The target is the beta (neural) form of the vertebrate S100 calcium binding protein. Its binding site is a largely hydrophobic surface formed by helices and bordered by acidic residues and loops.

Target sequence: MSDLETCMITTIETFHKYSGKEGDKHKLKKSELKDLINNELSGFLGQVKDQATVDHLMETLDADGDSECDFQEFMTFVAMVTIACHEFFEHHEDE

The starting design, an 89-residue minibinder, meets this site with two helices: ESLAQKLRKRIRRLKRTRIIYKQNGVMFFKRPAARIRKLYKAGKISKRRMNKLIDLAGIIMKLMMKRFDKVYNAKIAAVQAALAAELNQ

Structure prediction before any mutation:
Amino acid sequence: MSDLETCMITTIETFHKYSGKEGDKHKLKKSELKDLINNELSGFLGQVKDQATVDHLMETLDADGDSECDFQEFMTFVAMVTIACHEFFEHHEDE
Amino acid sequence: ESLAQKLRKRIRRLKRTRIIYKQNGVMFFKRPAARIRKLYKAGKISKRRMNKLIDLAGIIMKLMMKRFDKVYNAKIAAVQAALAAELNQ
Repeated sequence: MSDLETCMITTIETFHKYSGKEGDKHKLKKSELKDLINNELSGFLGQVKDQATVDHLMETLDADGDSECDFQEFMTFVAMVTIACHEFFEHHEDE
Repeated sequence: ESLAQKLRKRIRRLKRTRIIYKQNGVMFFKRPAARIRKLYKAGKISKRRMNKLIDLAGIIMKLMMKRFDKVYNAKIAAVQAALAAELNQ
């Protein structure tokens, strides 16, 4: 299994780690999204403690209006963070 | 090359990297925002979807810029303290 495939499996496993253990195939609630960001993405995003920021994030991710983040919406978020990392770290290798 | 000279070079590199990250943060927002608006104009996404994606990019930009400001300011301060200690023994 390639490194890229391993990263993709780890991404899927991370989503399920936080998306509630009841029923196994669930969406992320606001509190679970906040926990995921603070535990798994704090190196890039810092600690997010402000409830207004969590609320705004969930609103932007919630395509179907149920106040939860499904896997497709989570992958949109991961892609945006990855693109941001790519843009932020561009050029520091040029010198 | 003395330790003081090495520490001064590191401070200059960190300050330059901090400027680059700030500039790249602006580019992160502008490039995806332009692409998202283009999808809307082509009829590929709704206006509501366009606005949500631009909002998401803005939140991520603000969080990342705040994080990296904090990290680089702390790194610079630490090396400045090491330089001061080296010069004062």

Every structure and outcome here is computed, and none comes from a binding measurement. Mutations always refer to the binder, and each variant is made from the current lead, initially the starting design.

## Variant 1: R31K

Arg31, in binder helix 1, forms a salt bridge with target Glu87. Does R31K make this a better binder?

No, it is predicted to be about the same. Lysine keeps the salt bridge, suggesting that either positive side chain serves. The mutation is set aside.

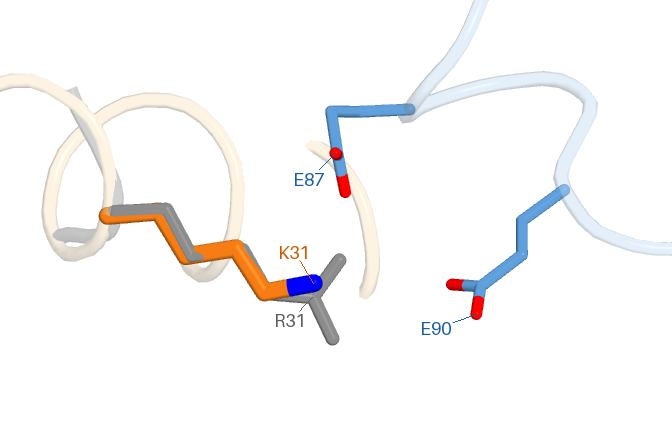
R31K beside target Glu87 and Glu90, with the old side chain gray, the new one orange and target residues blue. Each close-up shows one of several predicted models, with close polar atoms joined by dashes; the text follows the consensus of the predictions, so the two can differ.

## Variant 2: M27T

Met27, in helix 1, only grazes target Glu87. Were the binder to carry M27T, how would it fare?

It is predicted to be on par with the current lead, which stays. Threonine rests against Glu87, but that contact seems to add little.

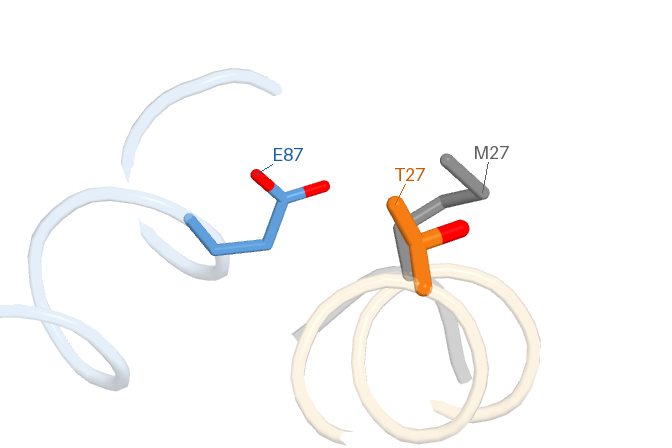
M27T beside target Glu87.

## Variant 3: R16I, N24T, L56M

Binder Arg16 has no steady contact. Asn24 hydrogen-bonds to the target backbone at Glu87 and Glu90 and touches Phe88, while Leu56, in binder helix 2, meets target Leu61 and Met80. Would a variant with R16I, N24T and L56M beat the current lead?

Probably not; it is predicted to fall short, with no reliable bound structure. Threonine may miss asparagine's hydrogen bonds, or flexible methionine may fit less snugly than leucine, but the effects cannot be separated.

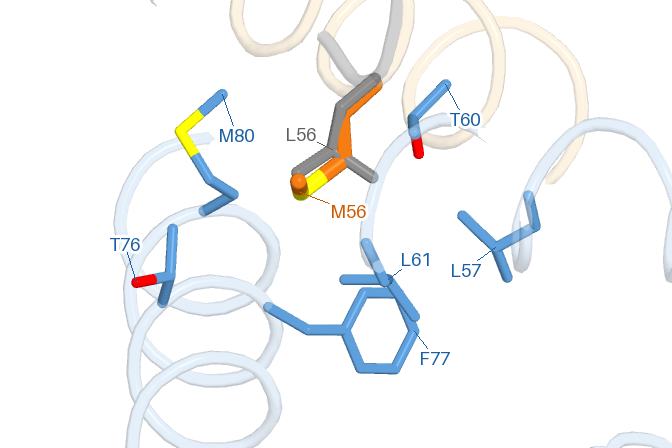
L56M among target Leu57, Thr60, Leu61, Phe77 and Met80.

## Variant 4: L63F

Leu63, in helix 2, lies against target Leu45 and Val48. Would the binder bind better or worse after L63F?

Far worse, by prediction, and the binder cannot be placed with confidence. Both residues are hydrophobic, so the likely problem is shape: a broad, rigid ring may not fit where leucine does.

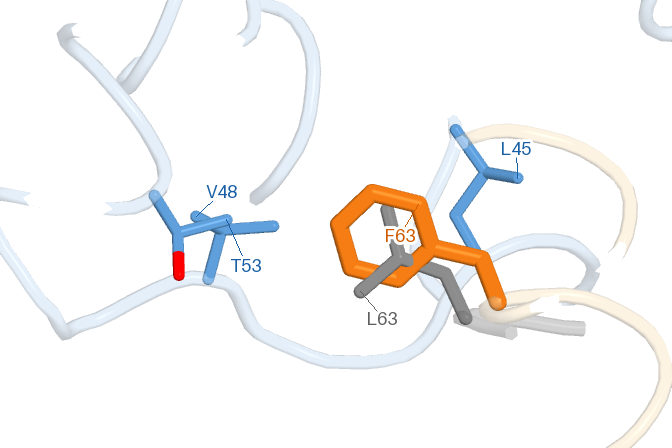
L63F beside target Leu45, Val48 and Thr53.

## Variant 5: M64I

Met64, in helix 2, reaches among target Phe44, Leu45, Ala84, Cys85 and Phe88. Should we expect M64I to leave binding intact, or change it?

Expect a change for the worse. No dependable complex emerges. Isoleucine is shorter and branches near the backbone, so it probably cannot thread between these residues as methionine does.

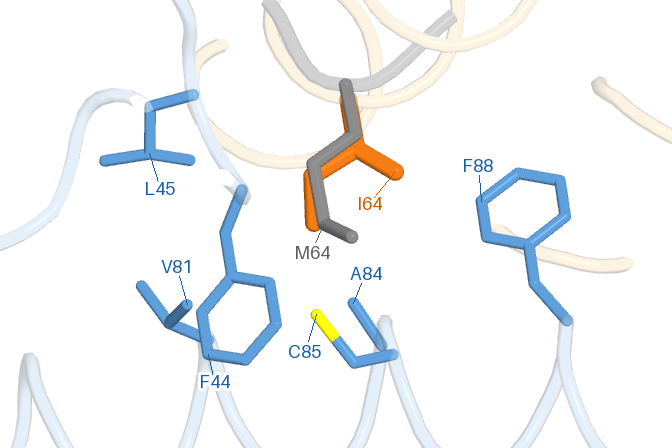
M64I among target Phe44, Leu45, Ala84, Cys85 and Phe88.

## Variant 6: I60L

Ile60, in helix 2, sits on target Phe77, Met80 and Val81. Does I60L improve the binder?

No, it is predicted to make it worse. Leucine keeps those partners and adds target Leu45, and new polar contacts appear elsewhere. However, binder Asn24 loses its hydrogen bond to target Glu87, and binder Met64 leaves target Phe44. The different branching may shift how the helices sit.

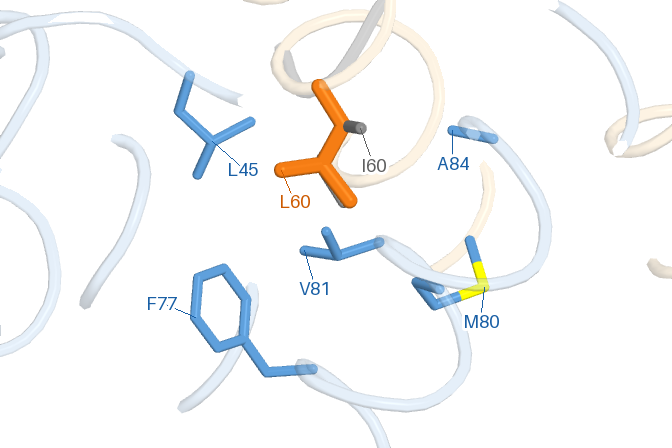
I60L among target Leu45, Phe77, Met80 and Val81.

## Variant 7: R49E, L53P, M65G

In helix 2, Arg49 brushes target Thr60 and Thr76, Leu53 contacts target Met80, and Met65 contacts target Phe88. How would the binder fare with R49E, L53P and M65G?

It is expected to fare worse, and its placement is uncertain. Proline and glycine both tend to destabilize helices, and glutamate brings negative charge toward an acidic target. Any of these could contribute.

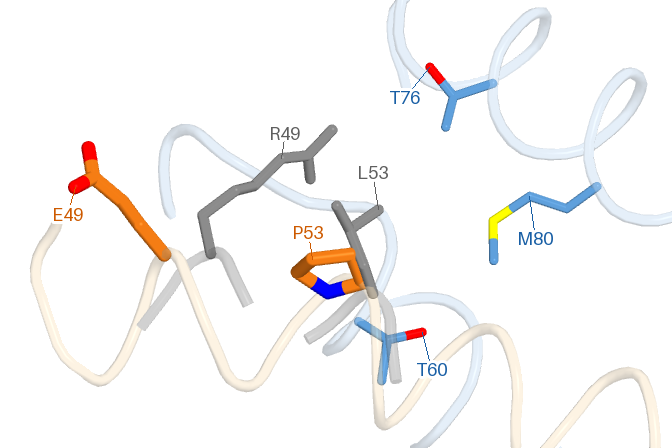
L53P and R49E near target Thr60, Thr76 and Met80.

## Variant 8: F68V

Phe68, in helix 2, leans on target Phe88 and Phe89. Assuming the F68V variant were built, would it beat the current lead?

Most likely, yes: predicted binding improves, and this becomes the current lead. Valine touches both rings, perhaps with less crowding. Elsewhere, binder Arg49 gains a salt bridge to target Glu73, while some packing is lost, including that of binder Tyr21 on target Phe88.

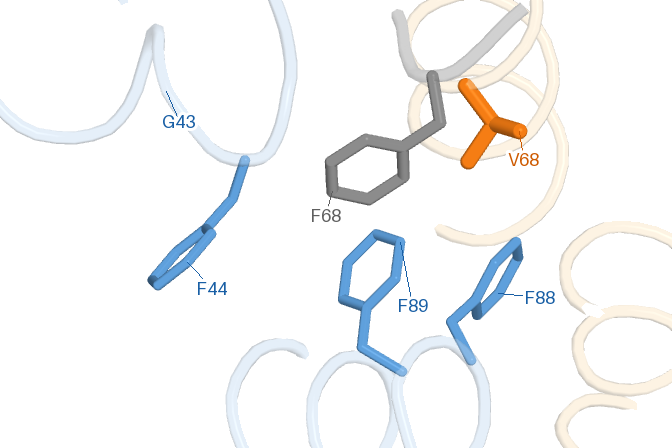
F68V near target Phe44, Phe88 and Phe89.

## Variant 9: Y21S, G25Y, R49Y

In helix 1, Tyr21 now contacts target Phe89 and His92, and Gly25 skims target Phe88. Binder Arg49 pairs with target Glu73. Would binding be better or worse after Y21S, G25Y and R49Y?

Much worse, according to the prediction, which gives no trustworthy arrangement. Lost aromatic packing, a bulky ring in glycine's narrow space and a lost salt bridge are all plausible causes.

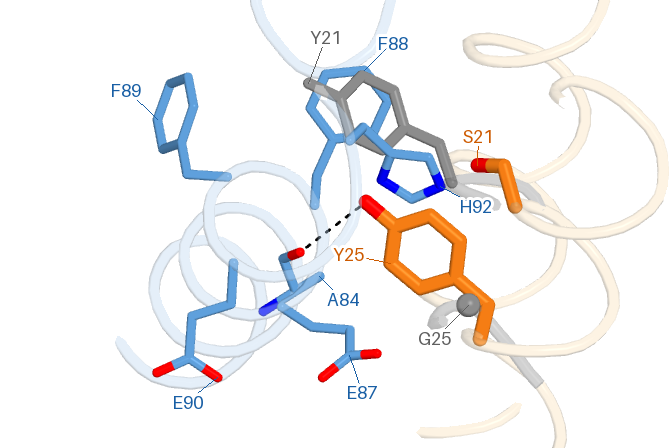
Y21S and G25Y near target Glu87, Phe88, Phe89 and His92.

## Variant 10: M61I

Met61, in helix 2, makes only glancing contact with target Phe88. Should M61I leave binding intact, or change it?

It changes predicted binding greatly for the worse, leaving no reliable bound structure. So faint a contact does not explain this. Methionine might support the packing between the binder's own helices.

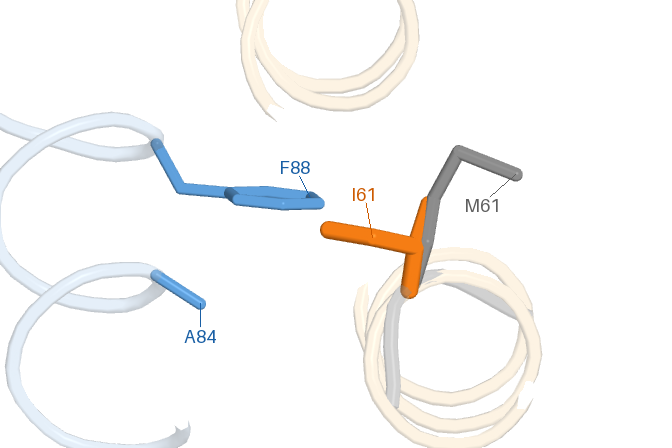
M61I near target Ala84 and Phe88.

## Variant 11: M27T, R31K, R67Q

Binder Met27 now has no steady contact, and Arg31 pairs with target Glu87. Arg67, in helix 2, hydrogen-bonds to the backbone of target Gly43. Do M27T, R31K and R67Q make a better binder?

Yes, they are predicted to, and all three join F68V in the current lead. Thr27 and Lys31 both touch target Glu87, with the salt bridge preserved. Gln67 hydrogen-bonds to the backbone of target Ser42 and lies against Phe44 and Gly46, where a shorter, neutral side chain may settle more easily. M27T and R31K each made little difference earlier, but R67Q is not tested alone, so the gain belongs to the combination.

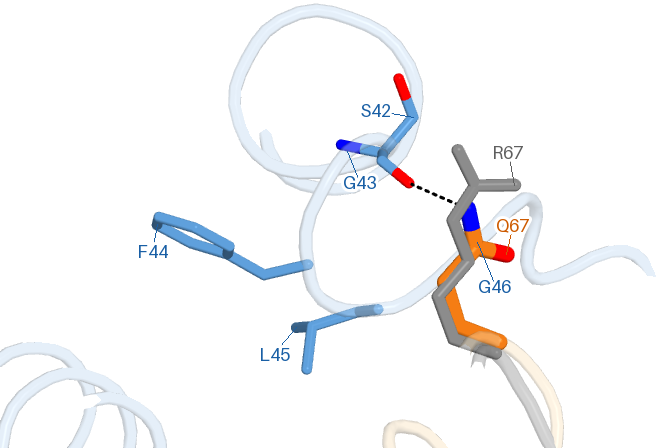
R67Q beside target Ser42, Gly43, Phe44 and Gly46.

## Variant 12: R13N, I60M, V68Y

Arg13, in helix 1, scarcely reaches target Asp94. Binder Ile60 sits on target Phe77, Met80 and Val81, and binder Val68 on target Phe88 and Phe89. How would a binder carrying R13N, I60M and V68Y fare?

Far worse than the current lead, the prediction says, with no clear placement. Methionine may fit poorly at position 60, as leucine seems to, and tyrosine restores bulk at 68, though no single cause is isolated.

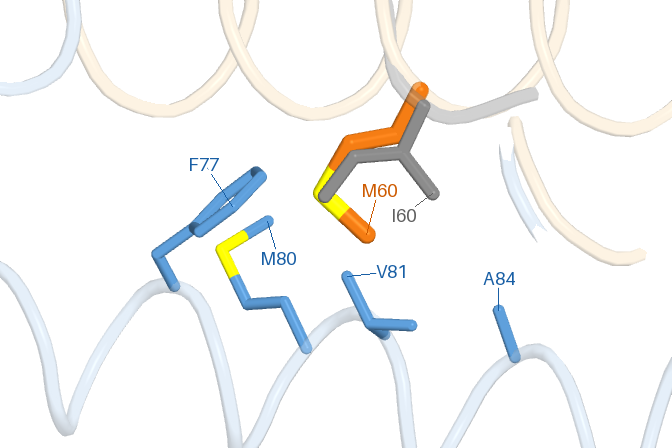
I60M among target Phe77, Met80, Val81 and Ala84.

## Variant 13: I20M, T27I, K52R

In helix 1, Ile20 has no steady partner and Thr27 touches target Glu87. Lys52, in helix 2, contacts target Thr60 and hydrogen-bonds to the backbone of Asp62. Would I20M, T27I and K52R together beat the current lead?

Probably not; the two are predicted to be even, so the lead stays. Met20 reaches target His91, and Arg52 hydrogen-bonds to the backbone of target Thr60 and pairs with Glu73, while Ile27 nearly loses target Glu87. These peripheral changes may cancel, or each may matter little.

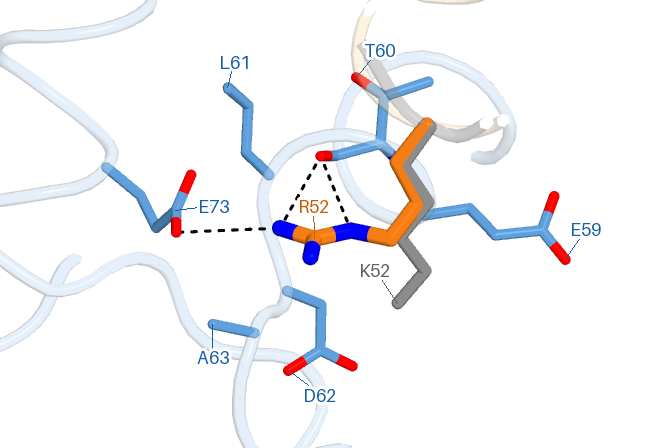
K52R near target Thr60, Asp62, Ala63 and Glu73.

## Variant 14: R48L

Arg48, in helix 2, just brushes target loop residues Asp62 and Ala63. Would the binder bind better or worse after R48L?

Neither; predicted binding is similar, and the mutation is not kept. Leucine makes no lasting contact, and arginine's charge apparently contributes little.

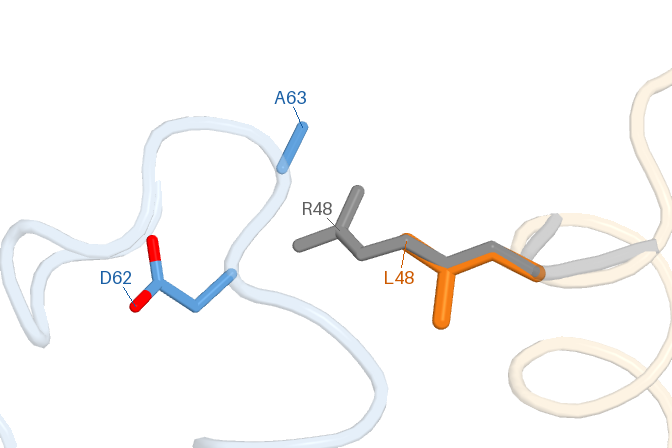
R48L near target Asp62 and Ala63.

## Variant 15: R48I

Binder Arg48 remains at the fringe of target Asp62 and Ala63. Should we expect R48I to preserve binding, or change it?

Expect binding to stay intact, with no change of lead. Isoleucine also finds no steady partner, which suggests that this position lies outside the working interface.

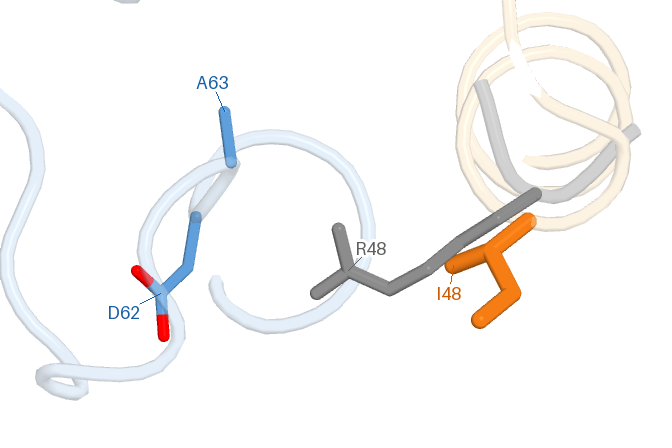
R48I near target Asp62 and Ala63.

## Variant 16: F28M

Phe28, in helix 1, spans target Met80, Ile83, Ala84, Glu87 and Phe88. Does F28M make this a better binder?

No, it is predicted to make a far worse one. Methionine keeps only Glu87 and Phe88. Binder Tyr21 also loses target Phe89, and binder Asn24 loses its hydrogen bond and packing with target Phe88. The broad ring probably anchors this whole stretch of helix 1.

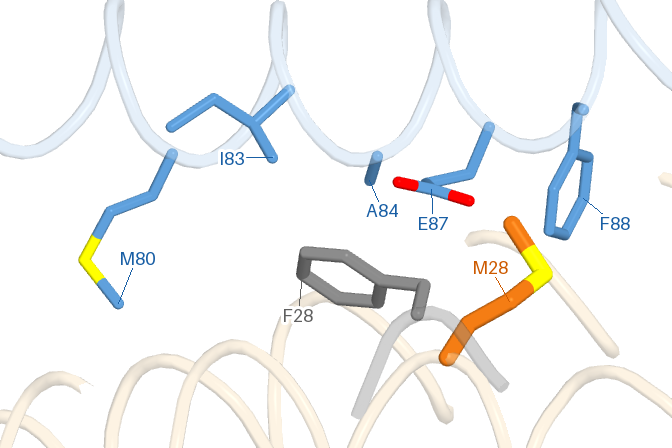
F28M among target Met80, Ile83, Ala84, Glu87 and Phe88.

## Variant 17: P32T

Pro32, within helix 1, rests on target Met80. Were the binder to carry P32T, how would it fare?

It is expected to bind better, and it becomes the current lead. Threonine only grazes target Met80 and Ile83, but binder Thr17 now touches and hydrogen-bonds to target His92. Proline lacks the backbone NH that helices use for hydrogen bonding, so replacing it may let helix 1 lie more favorably along the target.

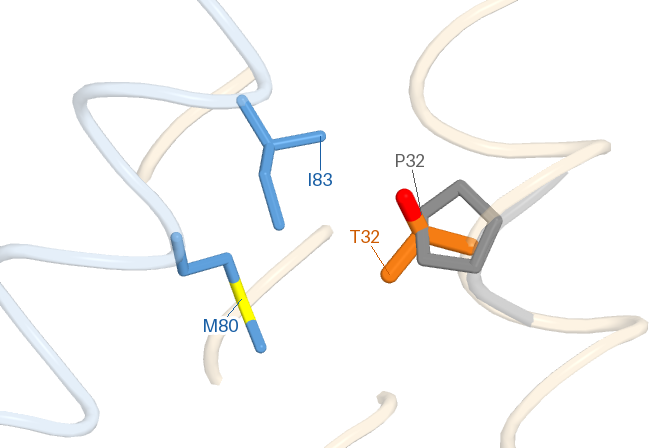
P32T beside target Met80 and Ile83.

## Variant 18: K75R

Lys75, farther along helix 2, has no steady target contact. If the K75R variant were built, would it beat the current lead?

Probably not; they are predicted to be even, and the lead stays. Arginine keeps the charge and likewise finds no partner. Elsewhere, binder Lys52 gains contact with target Thr60 and binder Thr17 loses its hydrogen bond to target His92, so that bond seems dispensable.

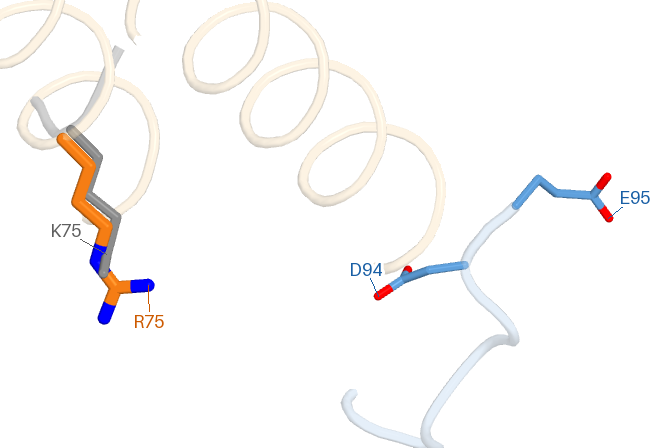
K75R with target Asp94 and Glu95.

## What this target wants

The best design overall is variant 17, which carries M27T, R31K, P32T, R67Q and F68V. It is predicted to bind far better than the start, with a confidently modelled interface.

Its sequence: ESLAQKLRKRIRRLKRTRIIYKQNGVTFFKKTAARIRKLYKAGKISKRRMNKLIDLAGIIMKLMMKQVDKVYNAKIAAVQAALAAELNQ

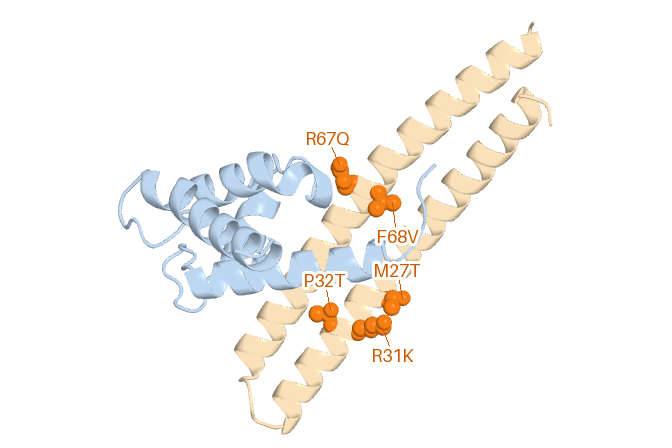
The final complex, with the target pale blue, the binder pale orange and side chains that differ from the start as orange spheres.

The predictions favor a hydrophobic core of closely matched shapes. On the binder, that means an aromatic Phe28 across the target helix from Met80 to Phe88, a branched Ile60 on target Phe77, Met80 and Val81, Leu63 on target Leu45 and Val48, and a long, flexible Met64 between target Leu45 and Phe88. Compact valine is preferred to phenylalanine at binder position 68, and Met61 is worth keeping despite its slight contact.

Around that core, the favored design places Asn24 against the target backbone, a positive residue at binder position 31 opposite target Glu87, and Gln67 beside target Phe44 and Gly46. It also retains binder Tyr21, Leu56 and Met65 for packing, though these, like positions 24 and 67, are varied only in combinations. Binder positions 27, 48 and 75 tolerate the substitutions tried.

The predictions argue against proline at binder position 32, extra bulk at 63 or 68, and removing the ring at 28. They also warn against treating hydrophobic residues as interchangeable at 60, 61 and 64, where even conservative swaps weaken computed binding.